Notebook: a helical minibinder against inosine-5'-monophosphate dehydrogenase

The target is inosine-5'-monophosphate dehydrogenase from Euryarchaeota, possibly a single domain of it.

Target sequence: MPLRETTRGPRVLDIMDRKVIAIREDEEIRAAAQKLLKGETNHLPVINTTGQLVGIVTTYDISKAVVSPGKASLVRDIMKKKVITTMPEEAVDVAVRKLEQYNISALPVVDGEKRVIGMLTAMNLGKLFGRWLK

Starting binder sequence: GDDDDDDDEDDERDSDRDDDSDDPDSMEKRLKSALKSALDKMLDKEKKNNELGAYYANDKIDKVHKAYVKQVVKAYRLFKELRDFIEKKNQQ

Co-folded model of the target and the binder:
């Protein structure tokens, strides 16, 4: 098959969530829990003071921290630092391959300075599929 | 399961007396139906995945999350097939 689909298909920027709820790494775990609940999302990109991606924290990470007897109190104490990302100009086809390769369902979207500008989720893909069923 | 294609041939042994099965509108309806089914399965697996909190799972609820991600990829492939078919139909 020619590479036409990788150059002409939808781009991440076409379907991503642009209103990203993020949290700073130096905020408390309770604040992350509040943002997850208020934003009706199961994951938060974690940013530094310049808005650059430094991690990701999920509802599961918070739940695990709450039931653990440890001393974790800040987002940086529980966040995952290895984050697979995408870029707004990347083809959705490539982003989906990342989901499969890394067994993940969400990708922070970053710009050239690694600032978080969006989120691509399996829900965004579902909305895309739904638009074509009409 | 870890694999959703265990019975891909049982859906129509002989109920296909549709003599219009090759016409473009009939094929489009078939592709939309397949995508609709895959999307419904994706949403069901998303609900199960969310109930377990395995949104970015690496090690713990790996099987449920893998099934969800596999279904997302399957739905995406059917979406591309539908898109490609519609584009080809519109050229004719």
């Amino acid at each position: 098959m020619p590479l036409r689909e990788t150059t002409r298909g939808p781009r991440v920027l076409d379907i991503m969530d642009r209103k990203v709820i993020a949290i700073r790494e130096d905020e408390e775990i309770r604040a992350a829990a509040q943002k997850l609940l208020k934003g009706e999302t199961n994951h938060l990109p974690v940013i530094n003071t310049t808005g650059q991606l430094v991690g990701i924290v999920t509802t599961y990470d918070i739940s695990k921290a709450v039931v653990s007897p440890g001393k974790a109190s800040l987002v940086r104490d529980i966040m995952k630092k290895k984050v697979i990302t995408t870029m707004p100009e990347e083809a959705v086809d490539v982003a989906v391959r990342k989901l499969e390769q890394y067994n993940i369902s969400a990708l922070p979207v970053v710009d050239g300075e690694k600032r978080v500008i969006g989120m691509l989720t399996a829900m965004n893909l579902g909305k895309l599929f739904g638009r074509w069923l009409k | 399961g870890d694999d959703d294609d265990d019975d891909d041939e049982d859906d129509e042994r002989d109920s296909d007396r549709d003599d219009d099965s090759d016409d473009p509108d009939s094929m489009e309806k078939r592709l939309k139906s397949a995508l609709k089914s895959a999307l419904d399965k994706m949403l069901d697996k998303e609900k199960k995945n969310n109930e377990l909190g395995a949104y970015y799972a690496n090690d713990k609820i790996d099987k449920v999350h893998k099934a969800y991600v596999k279904q997302v990829v399957k739905a995406y492939r059917l979406f591309k097939e539908l898109r490609d078919f519609i584009e080809k139909k519109n050229q004719q």

Structures and outcomes alike are computed: a model predicts each complex and judges its interface, and nothing here has been measured.

1. The first candidate carries V72T + Y76H, both on the binder's second helix. In the starting design, which is the current lead, Val72 packs against the target's Ala122. Tyr76 packs against Val92, Asp93, Val96 and Phe129, and its side chain hydrogen-bonds to both the backbone and the side chain of Asp93. The affinity conferred by V72T + Y76H is predicted to trail that of the current lead, which stays. The model does not settle on a reliable placement for either new residue, so the contacts cannot say which mutation matters more.

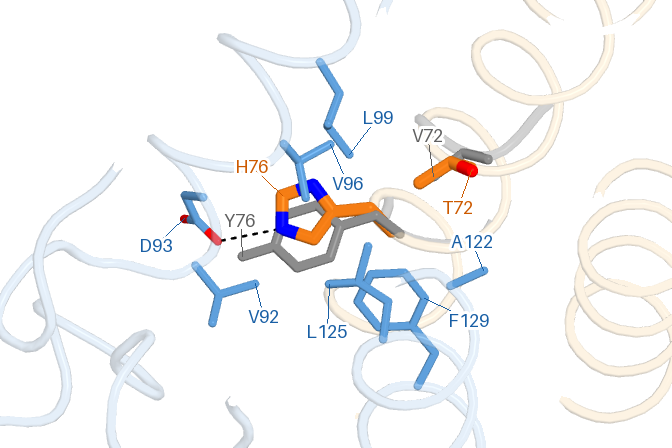
Close-up of V72T + Y76H, with the old side chains in gray, the new ones in orange, and target residues including Val92, Asp93, Val96, Ala122 and Phe129 in blue. These views use one predicted model apiece and draw its polar contacts as dashes; some don't hold up in repeat predictions, and the text doesn't count them.

2. The next candidate makes one mutation, Y76K, at the same tyrosine, with its packing and its two hydrogen bonds at Asp93. What Y76K produces, where the target is concerned, is predicted to be much weaker binding, and the lead is unchanged. Lys76 has no dependable modelled position. Lysine could in principle attract Asp93, but it lacks an aromatic ring to set against Val92, Val96 and Phe129, which probably costs more.

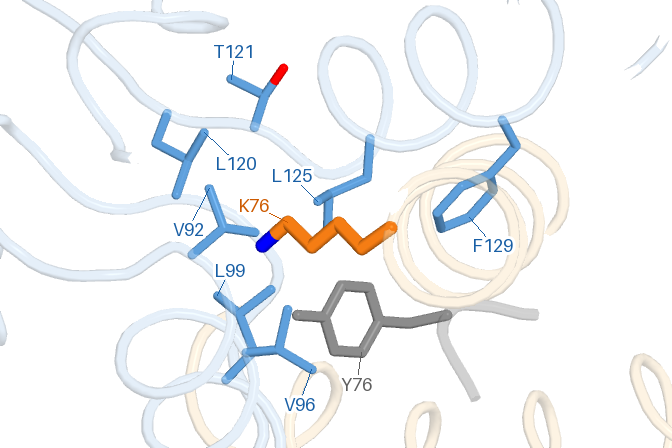
Close-up of Y76K laid onto the earlier design's pose, with Val92, Val96, Leu99 and Phe129 among the target residues drawn.

3. This candidate combines K36R on the first helix with A54F in the loop between the helices. Lys36 packs against the target's Leu133, while Ala54 has no lasting contact. As long as K36R + A54F is included, the binder is predicted to outbind the current lead, and it becomes the new lead. Arg36 still packs against Leu133 and adds a hydrogen bond to that residue's backbone. Phe54 has no lasting contact yet. The arginine's extra bond may help, but the two mutations are not tested apart.

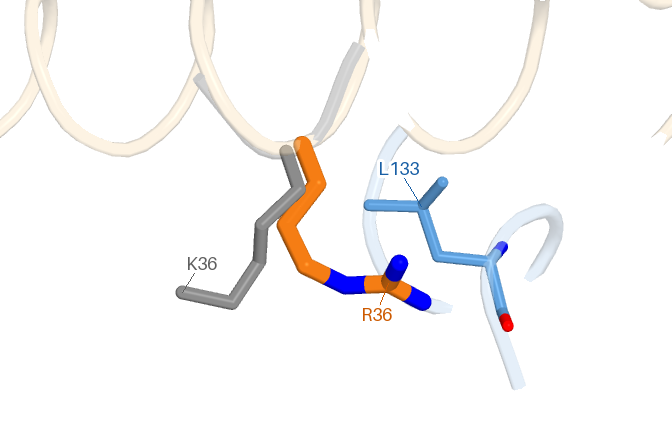
Close-up of K36R beside the target's Leu133.

4. Y55S changes the neighboring loop residue. In the current lead, Tyr55 packs against the target's His43. Where Y55S is made, this binder's predicted affinity climbs, and the mutation is kept. Ser55 itself makes only a marginal contact with Ser63. Around it, however, the binder's Phe54 now packs against Leu37, Tyr56 against Val67, and Ile61 against Tyr60. A plausible reading is that the smaller side chain leaves room for its neighbors to settle against the target.

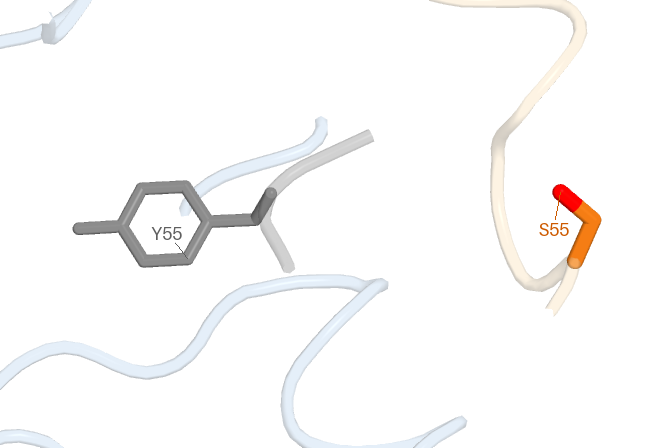
Close-up of Y55S, with the old binder laid onto the new pose and no target residue near enough to be drawn.

5. Four mutations arrive together: K45Y on the first helix and I61V + V72T + F79Y on the second. Lys45 has no lasting contact, Ile61 packs against Tyr60, Val72 against Ala122, and Phe79 against Leu128, Phe129 and Trp132. If the binder is given K45Y + I61V + V72T + F79Y, it is predicted to bind the target better, and it takes over as the lead. Val61, Thr72 and Tyr79 keep the contacts of the residues they replace, Tyr45 still has none, and the binder's Met42 gains packing on Ala122. These contacts do not show which mutation is responsible.

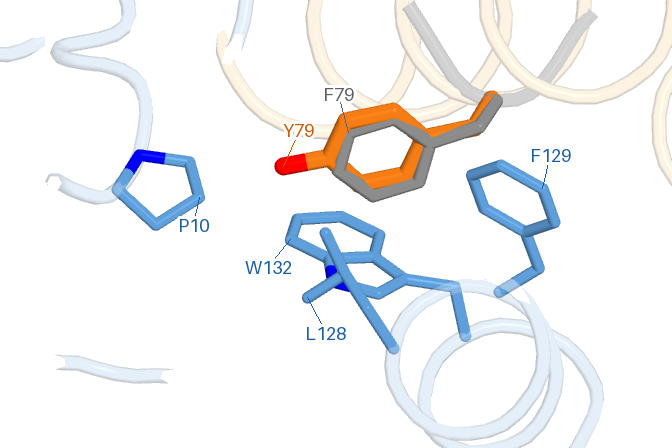
Close-up of F79Y, with the target's Pro10, Leu128, Phe129 and Trp132.

6. Y76H is now tried alone. Tyr76 still packs against Val92, Asp93, Val96 and Phe129 and holds both hydrogen bonds at Asp93. The affinity conferred by Y76H is predicted to fall below that of the current lead, which stays. His76 keeps one hydrogen bond to Asp93 and its packing on Asp93, Val96 and Phe129, but loses Val92 and the bond to Asp93's backbone. The smaller, more polar ring probably fills this partly greasy site less well.

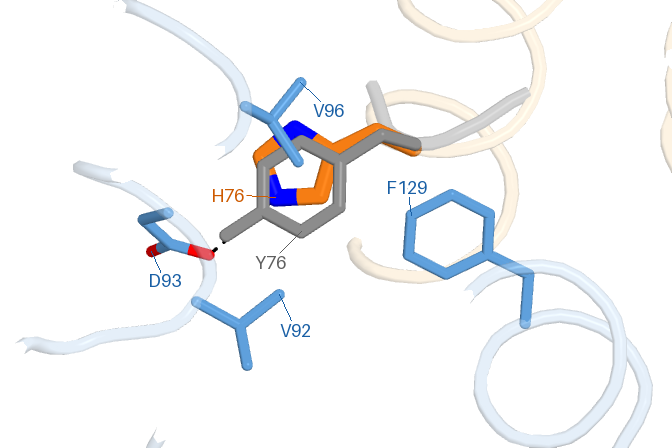
Close-up of Y76H, with the target's Val92, Asp93, Val96 and Phe129.

7. L39I is a subtle mutation on the first helix, where Leu39 packs against the target's Gly126 and Phe129. What L39I produces, where the target is concerned, is much weaker binding, by prediction, and the lead stands. Ile39 keeps Phe129 but loses Gly126, and several neighboring contacts shift. Isoleucine is just as greasy as leucine, so its different shape is the likelier problem, though the lost contact alone hardly accounts for so large a drop.

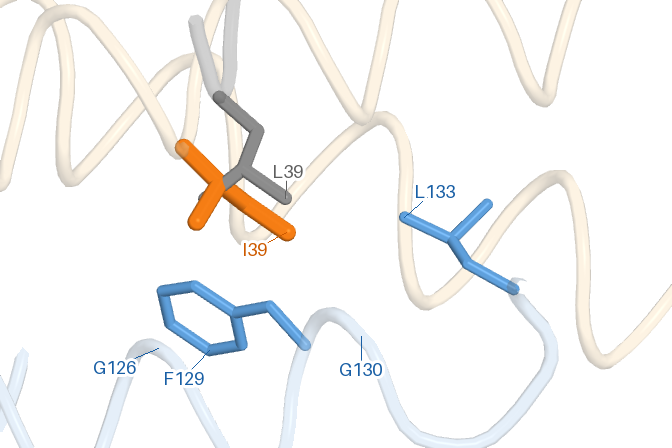
Close-up of L39I, with the target's Gly126, Phe129, Gly130 and Leu133.

8. Here G53A in the loop joins Y76H on the second helix. Gly53 makes a backbone hydrogen bond to Thr59; Tyr76 has the contacts already described. As long as G53A + Y76H is included, the binder is expected to underperform the current lead, which is retained. Ala53 packs against Thr59 and its backbone bonds to Ser63 instead. His76 again lacks Val92 and the bond to Asp93's backbone, while Phe54 loses Ala33 and Leu36. The histidine's smaller ring is a likely contributor, as Y76H also falls short alone.

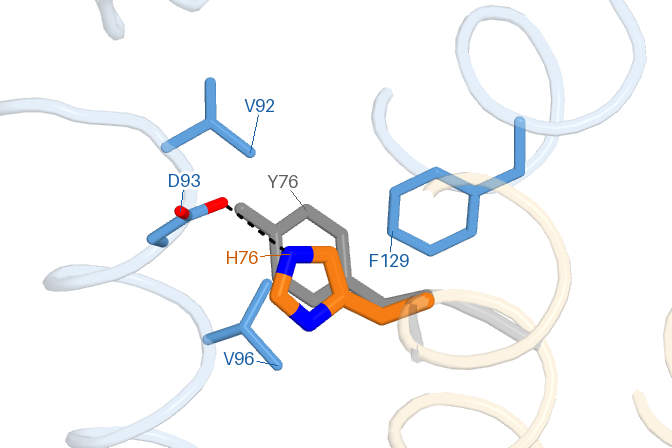
Close-up of Y76H from this pair, with the target's Val92, Asp93, Val96 and Phe129.

9. V69T sits on the second helix, where Val69 packs against the target's Asn103 and Ile104. Where V69T is made, this binder's predicted affinity slips, and the lead does not change. Thr69 keeps both contacts and even gains a hydrogen bond to Ile104's backbone. Yet the binder's His65 loses its own bond to Asn103's backbone and its packing on Ile104, and Leu39 loses Phe129. The added polarity may suit this spot poorly, despite the new bond.

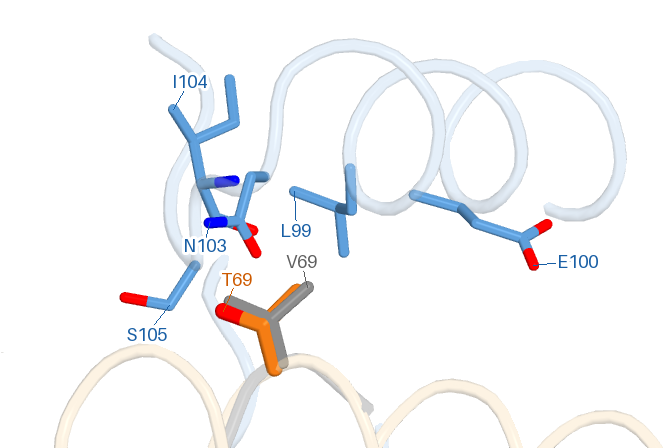
Close-up of V69T, with the target's Leu99, Glu100, Asn103, Ile104 and Ser105.

10. G53A is now made alone, at the glycine whose backbone bonds to Thr59. If the binder is given G53A, it is predicted to bind the target about as well as before, so the current lead is left in place. Ala53 loses that hydrogen bond but packs against Thr59. The small methyl group may roughly repay the lost bond.

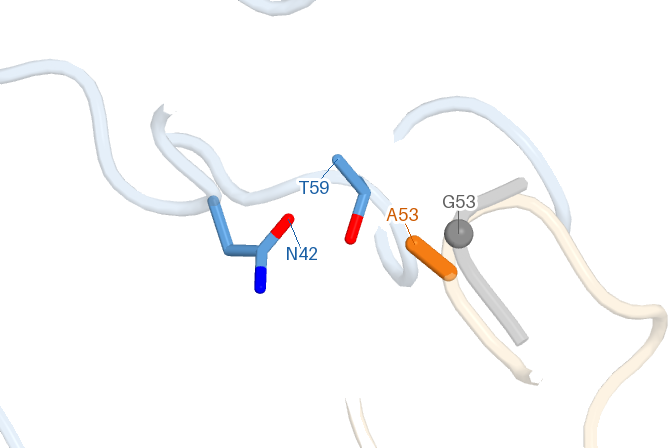
Close-up of G53A, with the target's Asn42 and Thr59.

11. K80L acts on the second helix, where Lys80 forms a salt bridge with the target's Asp93. The affinity conferred by K80L is predicted to trail that of the current lead, and the mutation is dropped. Leu80 makes only a slight contact with Asp93. An uncharged side chain cannot replace the attraction between lysine and aspartate, which probably explains much of the loss.

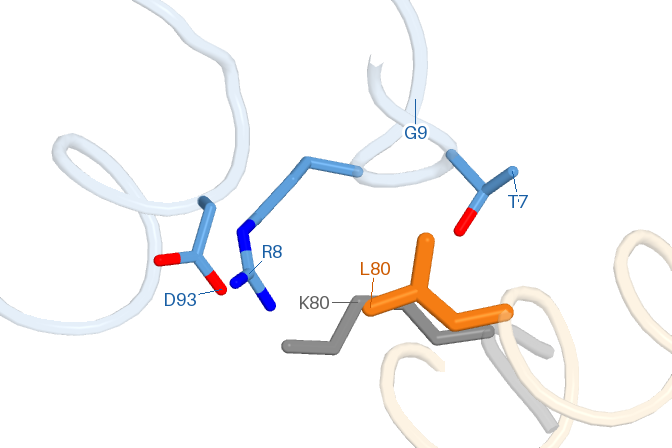
Close-up of K80L, with the target's Thr7, Arg8, Gly9 and Asp93.

12. This candidate combines K32R + R36K on the first helix with R77F + Y79N on the second. Lys32 packs against Leu133; Arg36 packs there too and bonds to its backbone. Arg77 has a salt bridge with Glu100, and Tyr79 packs against Leu128, Phe129 and Trp132. What K32R + R36K + R77F + Y79N produces, where the target is concerned, is far weaker binding, by prediction, and the lead holds. Arg32 and Lys36 have no lasting contact, Phe77 packs against Asp93 and Arg97, and Asn79 keeps only Trp132. Lost charge pairing and lost aromatic packing may both contribute, but their shares are unknown.

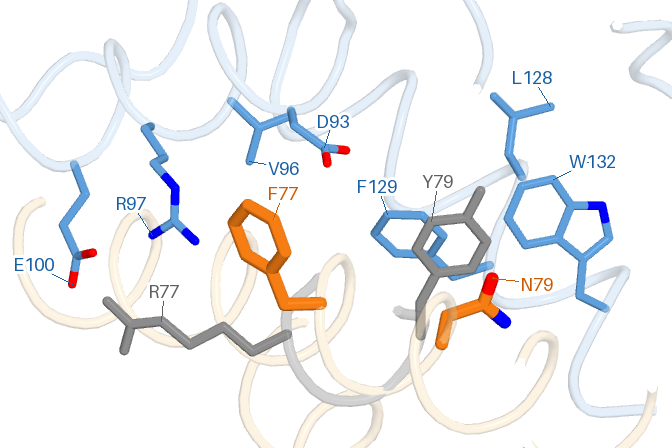
Close-up of R77F + Y79N, with Asp93, Arg97, Glu100, Phe129 and Trp132 among the target residues drawn.

13. Y76G + R77K + R83Q + Q91V all fall on the second helix. Tyr76 has its packing and bonds around Asp93, Arg77 its salt bridge with Glu100, and Arg83 its packing on Trp132; Gln91 has no lasting contact. As long as Y76G + R77K + R83Q + Q91V is included, the binder is predicted to fall far behind the current lead, which remains. No reliable placement emerges for any of the four. Glycine has no side chain to fill tyrosine's site, a likely part of the loss.

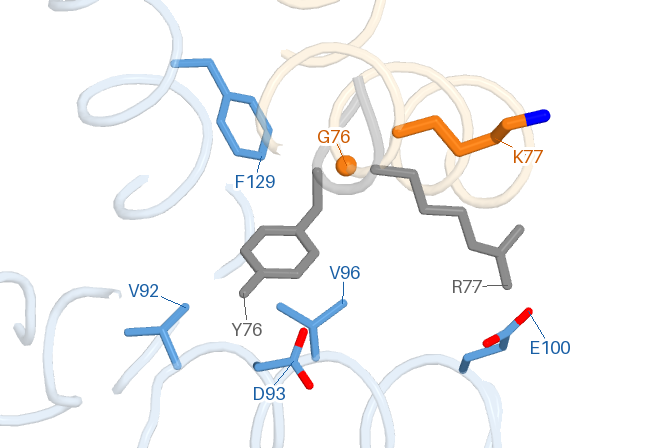
Close-up of Y76G + R77K laid onto the earlier design's pose, with the target's Val92, Asp93, Val96, Glu100 and Phe129.

14. M42Y on the first helix is combined with F54M in the loop and N58G + T72I on the second helix. Met42 packs against Ala122 and Phe129. Phe54 is now well buried against Ala33, Leu36, Leu37, Thr59 and Ile62, with a backbone hydrogen bond to Ser63. Asn58 grazes Tyr60, and Thr72 packs against Ala122. Where M42Y + F54M + N58G + T72I is made, this binder's predicted affinity drops steeply, and the lead is kept. Tyr42 packs against Ala122 and Gly126 and bonds to Ala122's backbone, but Met54 has no lasting contact. Losing the aromatic ring at 54 may matter, though the group hides its share.

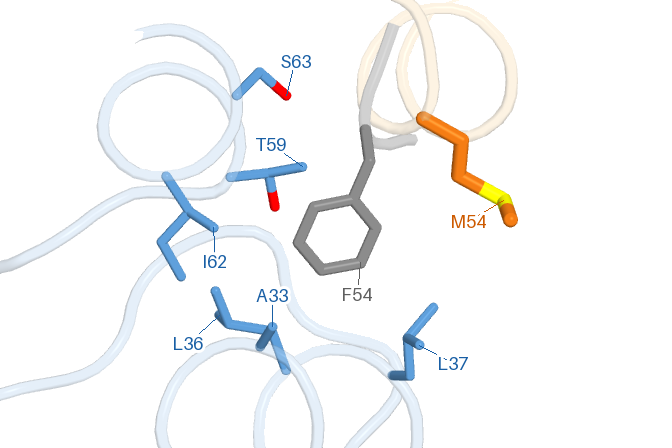
Close-up of F54M, with the target's Ala33, Leu36, Leu37, Thr59, Ile62 and Ser63.

15. D40K + M42Q are both on the first helix. Asp40 has no lasting contact, while Met42 packs against Ala122 and Phe129. If the binder is given D40K + M42Q, it is predicted to bind the target worse, and the lead is unchanged. Lys40 still touches nothing lasting. Gln42 gains a hydrogen bond to Ala122's backbone but gives up the packing. A polar side chain probably suits this greasy patch less well than methionine, though D40K is not separated out.

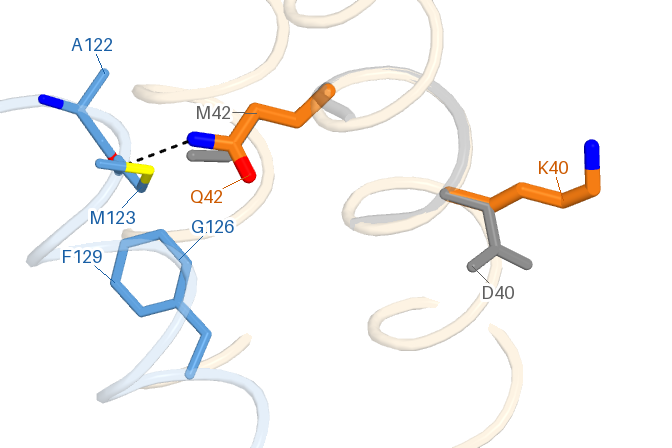
Close-up of D40K + M42Q, with the target's Ala122, Met123, Gly126 and Phe129.

16. R36W on the first helix is paired with F54S in the loop. Arg36 packs against Leu133 and bonds to its backbone; Phe54 has the broad packing just described. The affinity conferred by R36W + F54S is predicted to trail that of the current lead, which stays as it is. Trp36 keeps the packing but not the hydrogen bond, and Ser54 has no lasting contact. Serine is too small and polar to replace phenylalanine's packing, a likely part of the loss.

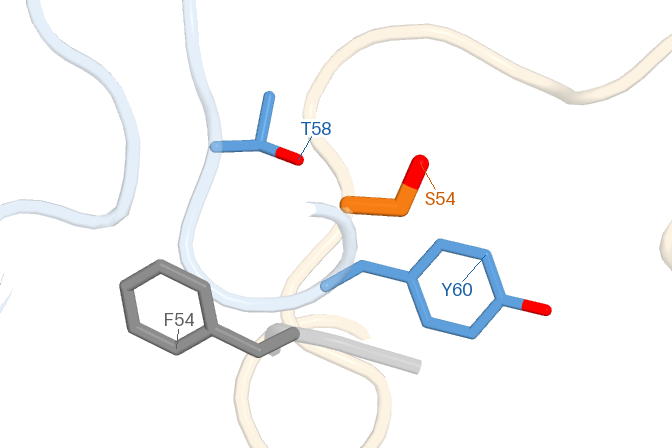
Close-up of F54S, with the old binder laid onto the new pose and the target's Thr58 and Tyr60.

The best design overall is the one reached with K45Y + I61V + V72T + F79Y, which also carries K36R + A54F and Y55S. It is predicted to bind far better than the starting design.

Final binder sequence: GDDDDDDDEDDERDSDRDDDSDDPDSMEKRLKSALRSALDKMLDYEKKNNELGFSYANDKVDKVHKAYVKQTVKAYRLYKELRDFIEKKNQQ

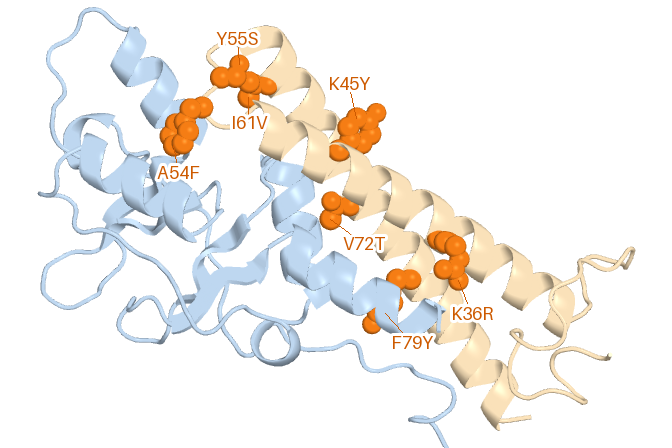
The whole final complex, with the target in pale blue, the binder in pale orange, and the side chains that differ from the start as orange spheres.

What this target wants from a binder, as the predictions have it, is a greasy, partly aromatic face with a few well-placed charges. The clearest position is 76, where tyrosine meets Val92, Val96 and Phe129 while bonding to Asp93. Histidine and lysine each fall short there alone, and glycine appears in a group that fails badly. Position 39 favors leucine, not isoleucine, and position 69 favors valine over threonine. Position 80 favors lysine, opposite Asp93.

Other lessons are less certain because mutations came together. Phenylalanine at 54 appears to fill the pocket around Leu36, Leu37 and Ile62; both groups that replace it do worse. Methionine at 42 likewise looks preferable to tyrosine or glutamine. At 79, an aromatic residue facing Phe129 and Trp132 seems sensible, and arginine at 77 can pair with Glu100. Arginine at 36 can both pack against Leu133 and bond to its backbone.

The loop favors serine over tyrosine at 55 and accepts glycine or alanine at 53. Overall, the predictions advise against trading greasy contacts for polar ones, even when a new hydrogen bond appears, and against removing a charge that faces an opposite one.